Engineer: The target is Immunity protein 51 from Actinomycetes, possibly just one domain of it, and the binder is a nanobody.

The target sequence is: MTPLKLVETVPGSFSLLLDAGTTQVDEAVRQLGHEPHGYFWTGIARFLVSTEAASLEGRFSYDPEAGMFCAYGKDRAALEELGALLSAVTRDEDRVRTLVADAQAAGIDLDD

The starting nanobody is: QVQLVESGGALVQPGGSLRLSCAASGRTDSIRSTRWYRQAPGKEREWVAYIFYRSGILLYEDSVKGRFTISRDDARNTVYLQMNSLKPEDTAVYYCAAETHRNGVYRVYWGQGTQVTVSS

A model of the two together, with the target as the first chain:
């Protein structure tokens, strides 16, 4: 799921991580008027879960920073699925452009 | 604003231990995380360990996992990095950084760094 990483932080607890500034789509995100920080990727993740992956709803939590996206919980399979969804987005500029436009139209804050 | 001061860097032998401190002062109530980075000569700065204040999550870079422990003394506004089983490849300047987030404004504050040298 590069560039995302899944880490077992303590036995039975997992964190899905993305270092800000490490994706192929970062420049496209900036051209759309956003910074590709952890808060941006959290907004994208929330939007993807609510619109395309409702089965993931409520199965993990977020704790982002400007430098890092973080989703965490005990449900490894849910975090792996989220990681696969986000990994695909990080490699597809057309996908990112569509998601940003749709998230903004839905009132999702991608900057905080 | 937040000021960070690292301390505890030293020359130690392989297999030794050190504890680094990152003391924060100023408006410390807005800090959301503290992290340790290191930079070896001729290399880019890399993260080593994170502590997330809200979730309590601790993260470690793979090469230090099991040997380094990050912890926080909230009463003293200090974050520690306990480094055990030190190796020559751990030689670097170690920096702490704190991220604040308030009302949509993000800021990262850096300390000056403390030198750790692992050599026989």
């Amino acid at each position: 799921m590069t560039p995302l990483k899944l880490v077992e932080t303590v036995p039975g607890s997992f964190s899905l991580l993305l270092d800000a500034g490490t994706t192929q789509v970062d420049e496209a995100v900036r051209q759309l008027g956003h910074e590709p920080h952890g808060y941006f990727w959290t907004g994208i993740a929330r939007f993807l879960v609510s619109t395309e992956a409702a089965s993931l709803e409520g199965r993990f939590s977020y704790d982002p920073e400007a430098g890092m996206f973080c989703a965490y919980g005990k449900d490894r399979a849910a975090l792996e699925e989220l990681g696969a969804l986000l990994s695909a987005v990080t490699r597809d500029e057309d996908r990112v452009r569509t998601l940003v436009a749709d998230a903004q139209a839905a009132g999702i804050d991608l900057d905080d | 604003q937040v000021q960070l001061v690292e301390s505890g860097g030293a020359l130690v032998q392989p297999g030794g231990s050190l504890r680094l401190s990152c003391a924060a002062s100023g408006r410390t109530d807005s800090i959301r995380s503290t992290r340790w980075y290191r930079q070896a000569p001729g290399k880019e700065r890399e993260w080593v360990a994170y502590i997330f204040y809200r979730s309590g999550i601790l993260l470690y870079e793979d090469s230090v996992k099991g040997r380094f422990t990050i912890s926080r003394d909230d009463a003293r506004n200090t974050v520690y990095l306990q480094m055990n089983s030190l190796k020559p490849e751990d030689t670097a300047v170690y920096y702490c950084a704190a991220e604040t987030h308030r009302n949509g404004v993000y800021r990262v504050y850096w300390g000056q760094g403390t030198q750790v040298t692992v050599s026989s």

What does the site look like?

Analyst: The target offers a strand surface carrying Lys5, Val7, Leu17, Asp19 and Met68, a helix bearing Tyr39, and loops with Ala66 and the acidic Asp63, Glu65 and Asp112. Numbering is sequential along each chain and follows no antibody scheme. All structures and binding outcomes here are computed, not measured. Each step makes swaps in the template, the best nanobody so far.

Engineer: What does Glu99Val do in CDR3?

Analyst: It is computed to be strongly unfavorable. Glu99 hydrogen bonds to the target's Tyr39 and Ala66 backbone, despite lying near the like charge of target Glu65. Valine's side chain cannot make those bonds, and the variant has no reliable placement, which suggests that this polar anchor matters.

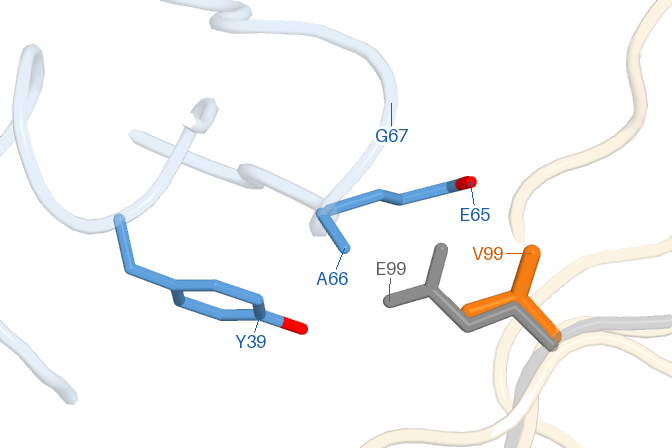
Glu99Val laid onto the earlier pose, with the old side chain gray, the new one orange, and target Tyr39, Glu65, Ala66 and Gly67 blue. In every panel, a dashed line is a polar contact in that particular model; the description keeps to bonds found in a majority of the models.

Engineer: And His101Arg, in the same loop?

Analyst: It comes out level in the prediction. Both side chains rest against target Tyr39, and a hydrogen bond to target Asp112 becomes a salt bridge. The added charge pairing brings no evident gain, so the template stays.

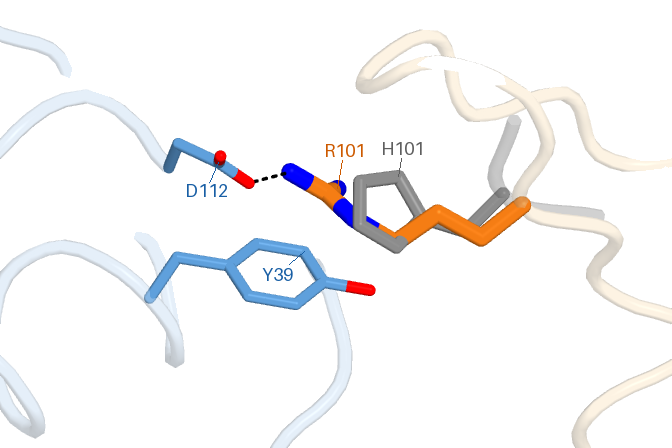
His101Arg beside target Tyr39 and Asp112.

Engineer: What about Phe52Leu + Arg54Lys in CDR2?

Analyst: Predicted binding is about the same, and neither swap is kept. Phe52 lies against target Asp63 and Glu65, whereas leucine meets Asp63, Met68 and Cys70. Arg54 only grazes target Asp63, while lysine packs there and hydrogen bonds to the target's Tyr62 backbone. Binder Arg32 loses its salt bridge to Asp63, perhaps offsetting these additions.

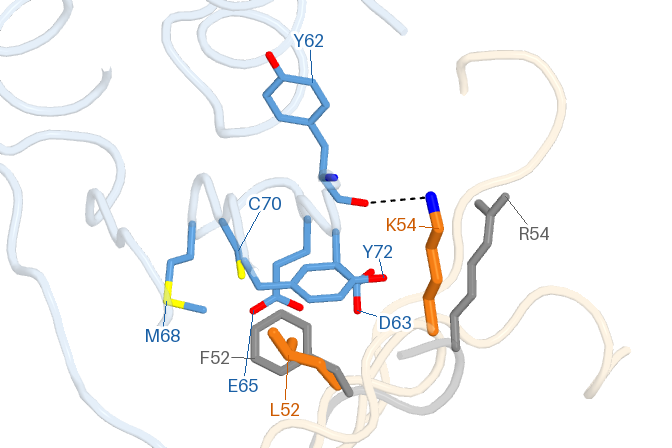
Phe52Leu + Arg54Lys with target Tyr62, Asp63, Glu65, Met68 and Cys70.

Engineer: How does Arg32Tyr + Ser55Asp + Ile57Leu + Glu99Pro fare?

Analyst: It comes out far behind in the prediction, with no dependable pose. In the template, Arg32 and Ser55 bond to target Asp63, Ile57 leans on target Tyr72, and Glu99 holds target Tyr39. Putting an acid beside Asp63 or removing the Glu99 anchor could each hurt, but this step cannot separate the causes.

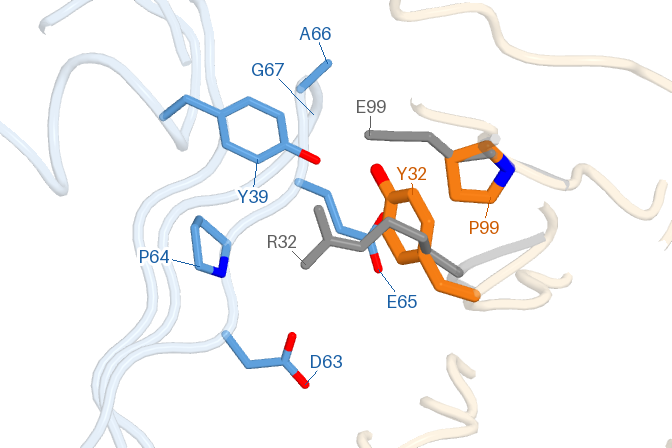
Glu99Pro and Arg32Tyr laid onto the earlier pose, near target Tyr39, Asp63, Glu65 and Ala66.

Engineer: What happens with Leu58Ser + Tyr106Gly?

Analyst: That is a poorer predicted binder, and its placement is uncertain. Leu58 only brushes target Thr9, but Tyr106 in CDR3 covers target His37, Tyr39 and Ala66. Losing that ring is a plausible cause, though the serine may contribute.

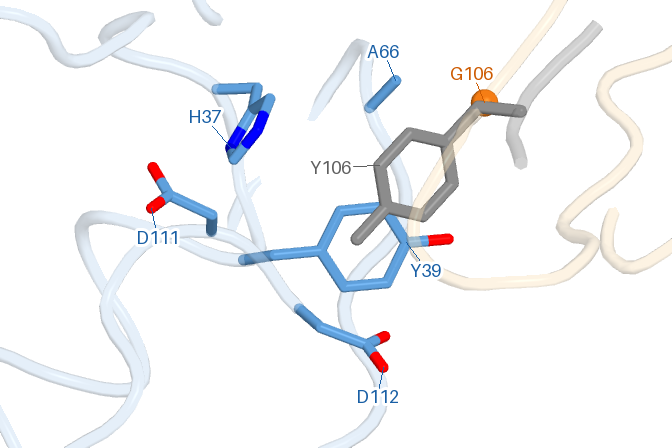
Tyr106Gly near target His37, Tyr39 and Ala66.

Engineer: And Ser30Gly + Leu58Thr + His101Tyr + Arg107Lys?

Analyst: The set is computed to be unfavorable. Of the original residues, only His101 engages the target appreciably, at Tyr39 and Asp112. The variant has no trustworthy pose, so contacts cannot show which swap is responsible.

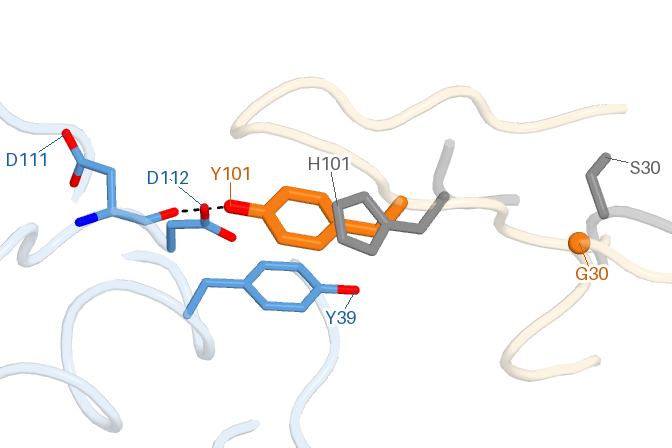
His101Tyr and Ser30Gly with target Tyr39, Asp111 and Asp112.

Engineer: What about His101Tyr + Gly104Lys?

Analyst: The prediction is essentially unchanged, so the starting design remains the template. Tyr101 keeps the hydrogen bond to target Asp112 and packs there instead of on Tyr39. Lys104 in CDR3 only skims target Asp109 and Asp112, adding little over glycine.

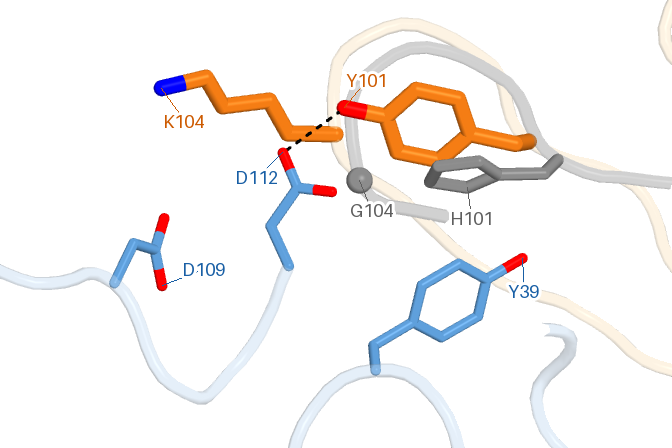
His101Tyr + Gly104Lys with target Tyr39, Asp109 and Asp112.

Engineer: How does Phe52Met + Leu58Met do?

Analyst: It falls behind in the prediction and cannot be placed with confidence. A flexible chain replaces the ring lying on target Asp63 and Glu65, which may loosen the fit. The swap at binder position 58, near target Thr9, could also matter.

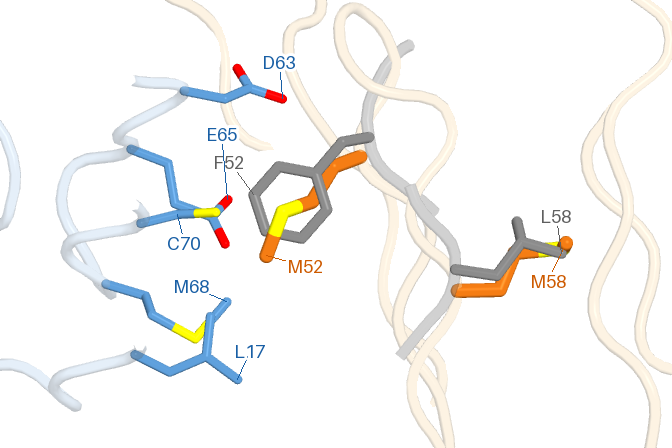
Phe52Met + Leu58Met with target Leu17, Asp63, Glu65 and Met68.

Engineer: And Arg32Trp + Tyr106Ile?

Analyst: This pair is computed to be neutral and is not kept. Trp32 in CDR1 gives up the salt bridge to target Asp63, and Ile106 retains only target Tyr39 among the ring's partners. Other binder residues may compensate, as Arg54 pairs with Asp63 and Trp47 reaches target Met68.

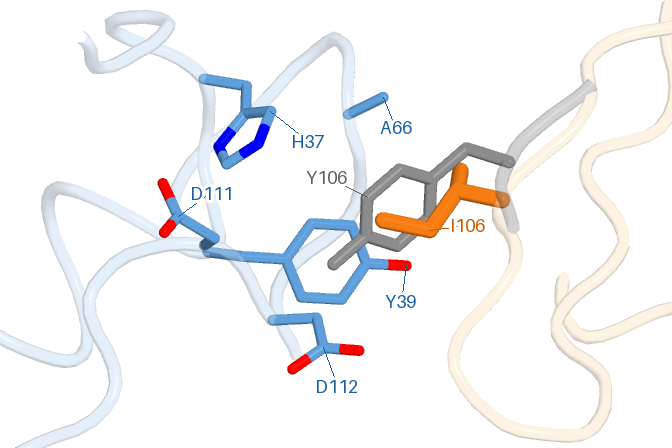
Tyr106Ile near target His37, Tyr39 and Ala66.

Engineer: What does Phe52Leu + Gly104Lys give?

Analyst: A better predicted binder, which becomes the template. Leu52 trades target Glu65 for Met68 and Cys70, suitable company for an aliphatic side chain. Lys104 now forms a salt bridge with target Asp109 and packs against Asp112, which glycine hardly reached. At target Asp63, binder Arg54 gains packing while Arg32 loses its bridge. Each swap appeared earlier in a neutral pair, so the benefit seems to depend on context.

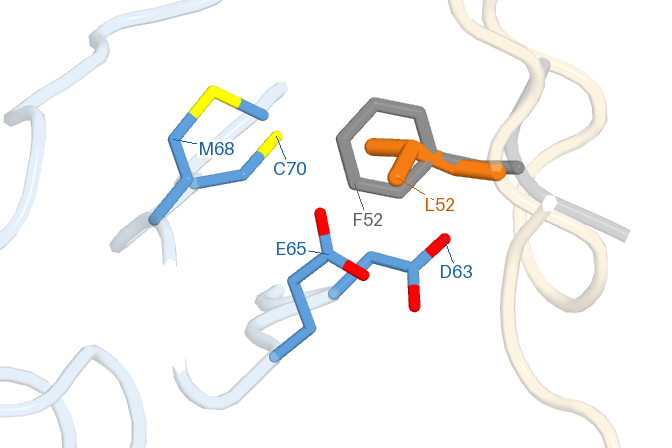
Phe52Leu with target Asp63, Glu65, Met68 and Cys70.

Engineer: What about Ser33His + Tyr106Pro?

Analyst: It is computed to be strongly unfavorable, leaving the pose unresolved. Ser33 in CDR1 hydrogen bonds to target Glu65, and Tyr106 lies on target His37 and Ala66. Histidine adds bulk at the first spot, while proline removes the aromatic ring and constrains the loop at the second.

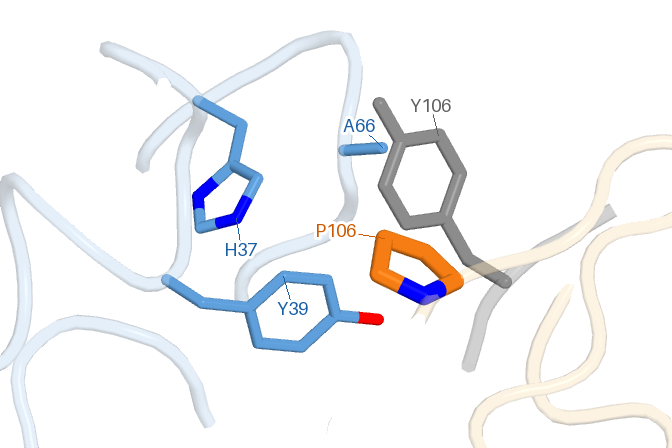
Tyr106Pro near target His37, Tyr39 and Ala66.

Engineer: And Ser33His alone?

Analyst: It comes out behind in the prediction, though less severely, so the proline apparently added to the previous loss. There is again no reliable pose. In this template, histidine may not fit where the small serine reaches target Glu65.

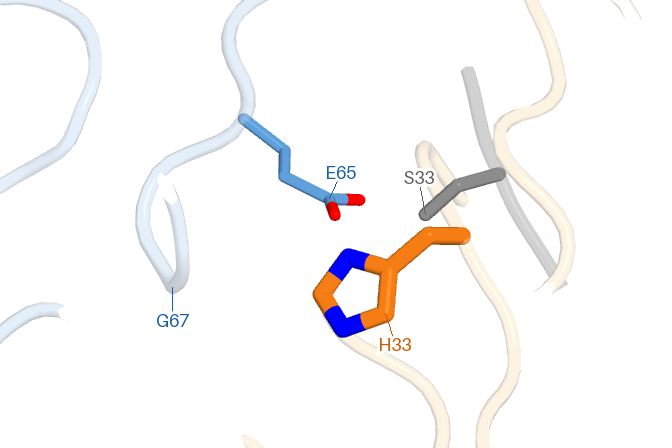
Ser33His beside target Glu65 and Gly67.

Engineer: How does Asp29Ser + Leu52Phe + His101Tyr + Lys104Gly fare?

Analyst: It is a poorer predicted binder. Phe52 loses target Met68 and Cys70, and Gly104 loses the bridge to target Asp109. Tyr101 still meets target Tyr39 and Asp112, and binder position 29 has no steady contact either way. Undoing the two adopted swaps is the likely cause, though it is not isolated.

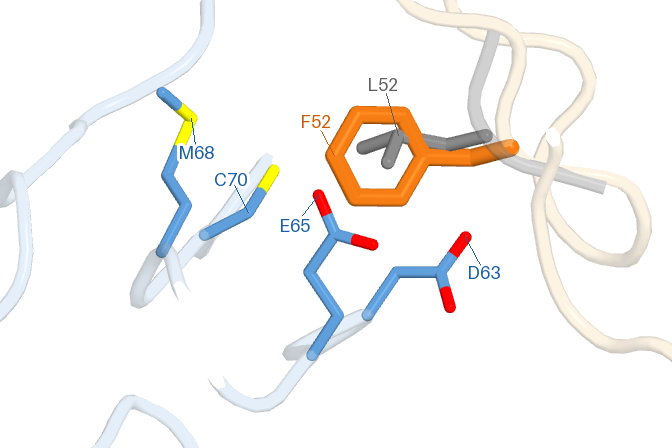
Leu52Phe with target Asp63, Glu65, Met68 and Cys70.

Engineer: What does Leu52Gln do?

Analyst: The prediction puts it far behind, with no settled placement. Leucine sits against target Asp63, Met68 and Cys70. A polar amide of similar size probably pays a price for shedding water beside the two sulfur-containing side chains.

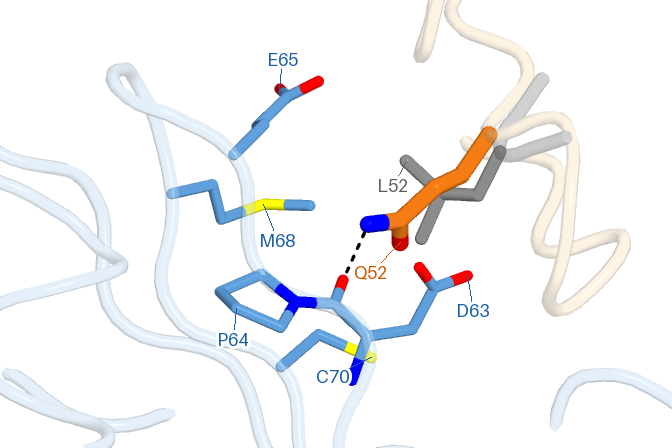
Leu52Gln with target Asp63, Glu65, Met68 and Cys70.

Engineer: And Ser33His + Leu58Ile + His101Glu + Arg107Glu?

Analyst: It comes out far ahead in the prediction and becomes the template. The pose shifts, and Glu101 gives up histidine's contact with target Asp112 to bond with Tyr39 and the Ala66 backbone, the role binder Glu99 had at the start. His33 keeps the bond to target Glu65 and adds packing on Met68. Binder Arg35 switches its salt bridge from target Glu65 to Asp19, and binder Tyr50 bonds to target Lys5. Ile58 remains marginal and Glu107 has no steady contact. No single swap can take the credit, but His33, unfavorable alone, is accommodated here.

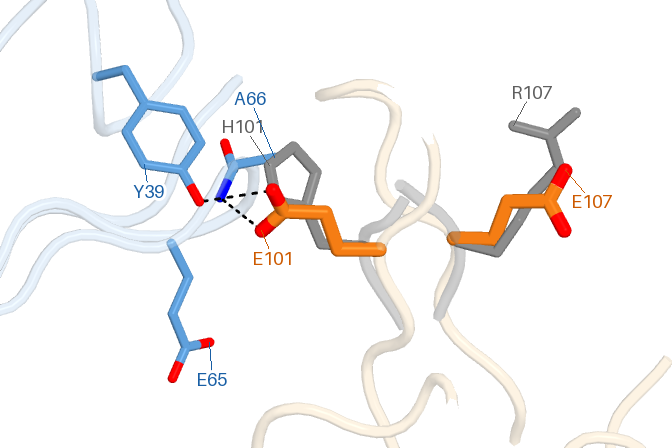
His101Glu and Arg107Glu, with the old binder laid onto the new pose, near target Tyr39, Glu65 and Ala66.

Engineer: What about His33Ser + Ile58Lys + Glu101Arg + Tyr106Pro?

Analyst: This step is computed to be unfavorable. Arg101 leaves target Ala66 for Asp111 and Asp112, Ser33 loses target Met68, and Pro106 keeps target Ala66 but loses Ala20 and Gly67. Lys58 stays peripheral. The pose moves, and the bonds to target Asp19 and Lys5 vanish, losses that the new salt bridge to Asp112 apparently cannot repay.

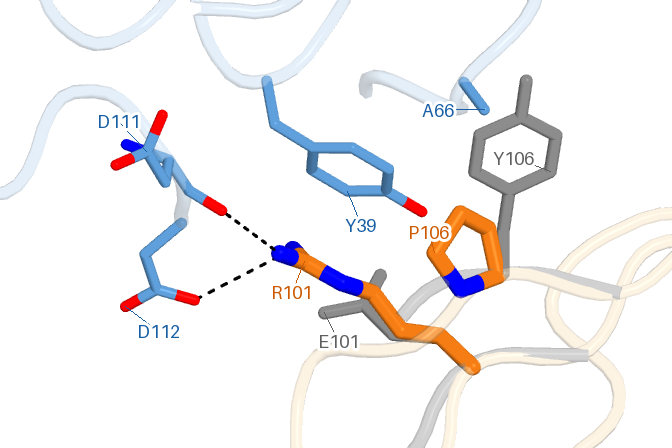
Glu101Arg and Tyr106Pro, with the old binder laid onto the new pose, near target Tyr39, Ala66, Asp111 and Asp112.

Engineer: How does Glu99Ile do?

Analyst: It is a far better predicted binder and is carried forward. Both side chains only graze target Gly67, so direct contacts do not explain it. Binder Arg35 and Tyr50 engage target Asp19 more closely, while bonds to target Asp63 and Ala20 and packing on Tyr72 are lost. With Glu101 holding target Tyr39, Glu99 is plausibly a spare charge, costly near an acidic surface. The earlier valine removed it while it was still the anchor.

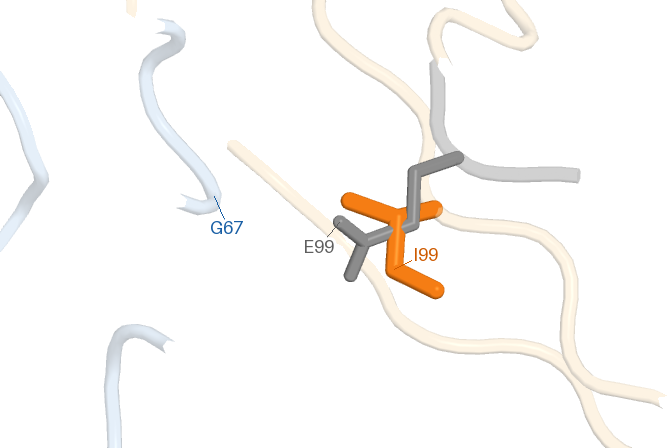
Glu99Ile beside target Gly67.

Engineer: And His33Pro + Arg35Tyr + Ile99Glu + Lys104Ala?

Analyst: That lands far behind in the prediction. Pro33 loses target Glu65 and Met68, Tyr35 loses the salt bridge to target Asp19, and Ala104 loses lysine's contacts with target Tyr39 and Asp112. The pose shifts and Glu99 regains target Tyr39 and Ala66, but beside the like charge of Glu65. Any of these changes could contribute.

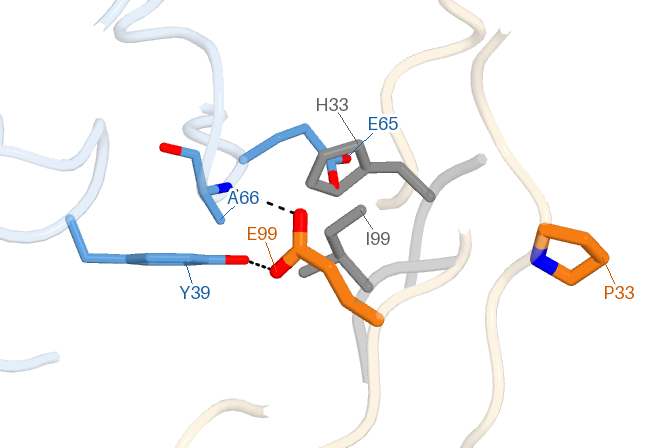
Ile99Glu and His33Pro, with the old binder laid onto the new pose, near target Tyr39, Glu65 and Ala66.

Engineer: Which design is best overall?

Analyst: The template from the Glu99Ile step, which carries Ser33His + Phe52Leu + Leu58Ile + Glu99Ile + His101Glu + Gly104Lys + Arg107Glu. It is a far better predicted binder than the start, with a confidently modelled interface.

Its sequence is: QVQLVESGGALVQPGGSLRLSCAASGRTDSIRHTRWYRQAPGKEREWVAYILYRSGIILYEDSVKGRFTISRDDARNTVYLQMNSLKPEDTAVYYCAAITERNKVYEVYWGQGTQVTVSS

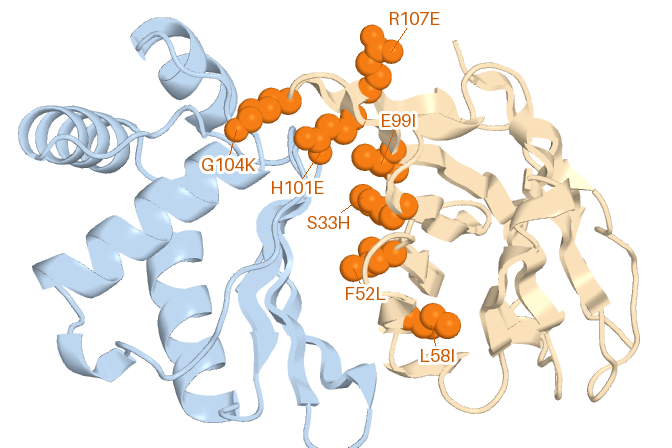
The whole final complex, with the target pale blue, the binder pale orange, and side chains that differ from the start as orange spheres.

Engineer: So what does this target want from a binder?

Analyst: The predictions favor one CDR3 glutamate bonded to the target's Tyr39 and Ala66 backbone, best placed at binder position 101 with nonpolar isoleucine at 99. Around it, they favor positive side chains facing target acids, with Arg35 at Asp19 and Lys104 at Asp112, and a hydrogen bond donor at binder position 33 for target Glu65.

In the favored pose, the binder's aromatic and aliphatic Trp47, Tyr50, Leu52 and Leu59 cover the target's strands around Val7, Leu17 and Met68. Tyr50 also bonds to target Lys5 and Asp19, and binder Tyr106 spreads over the target's loops at Ala20, His37 and Ala66.

The predictions disfavor glutamine at binder position 52, and designs with glycine or proline at 106 fall behind too. Above all, they argue against removing the anchoring glutamate before another takes its place, or keeping Glu99 once Glu101 does that job.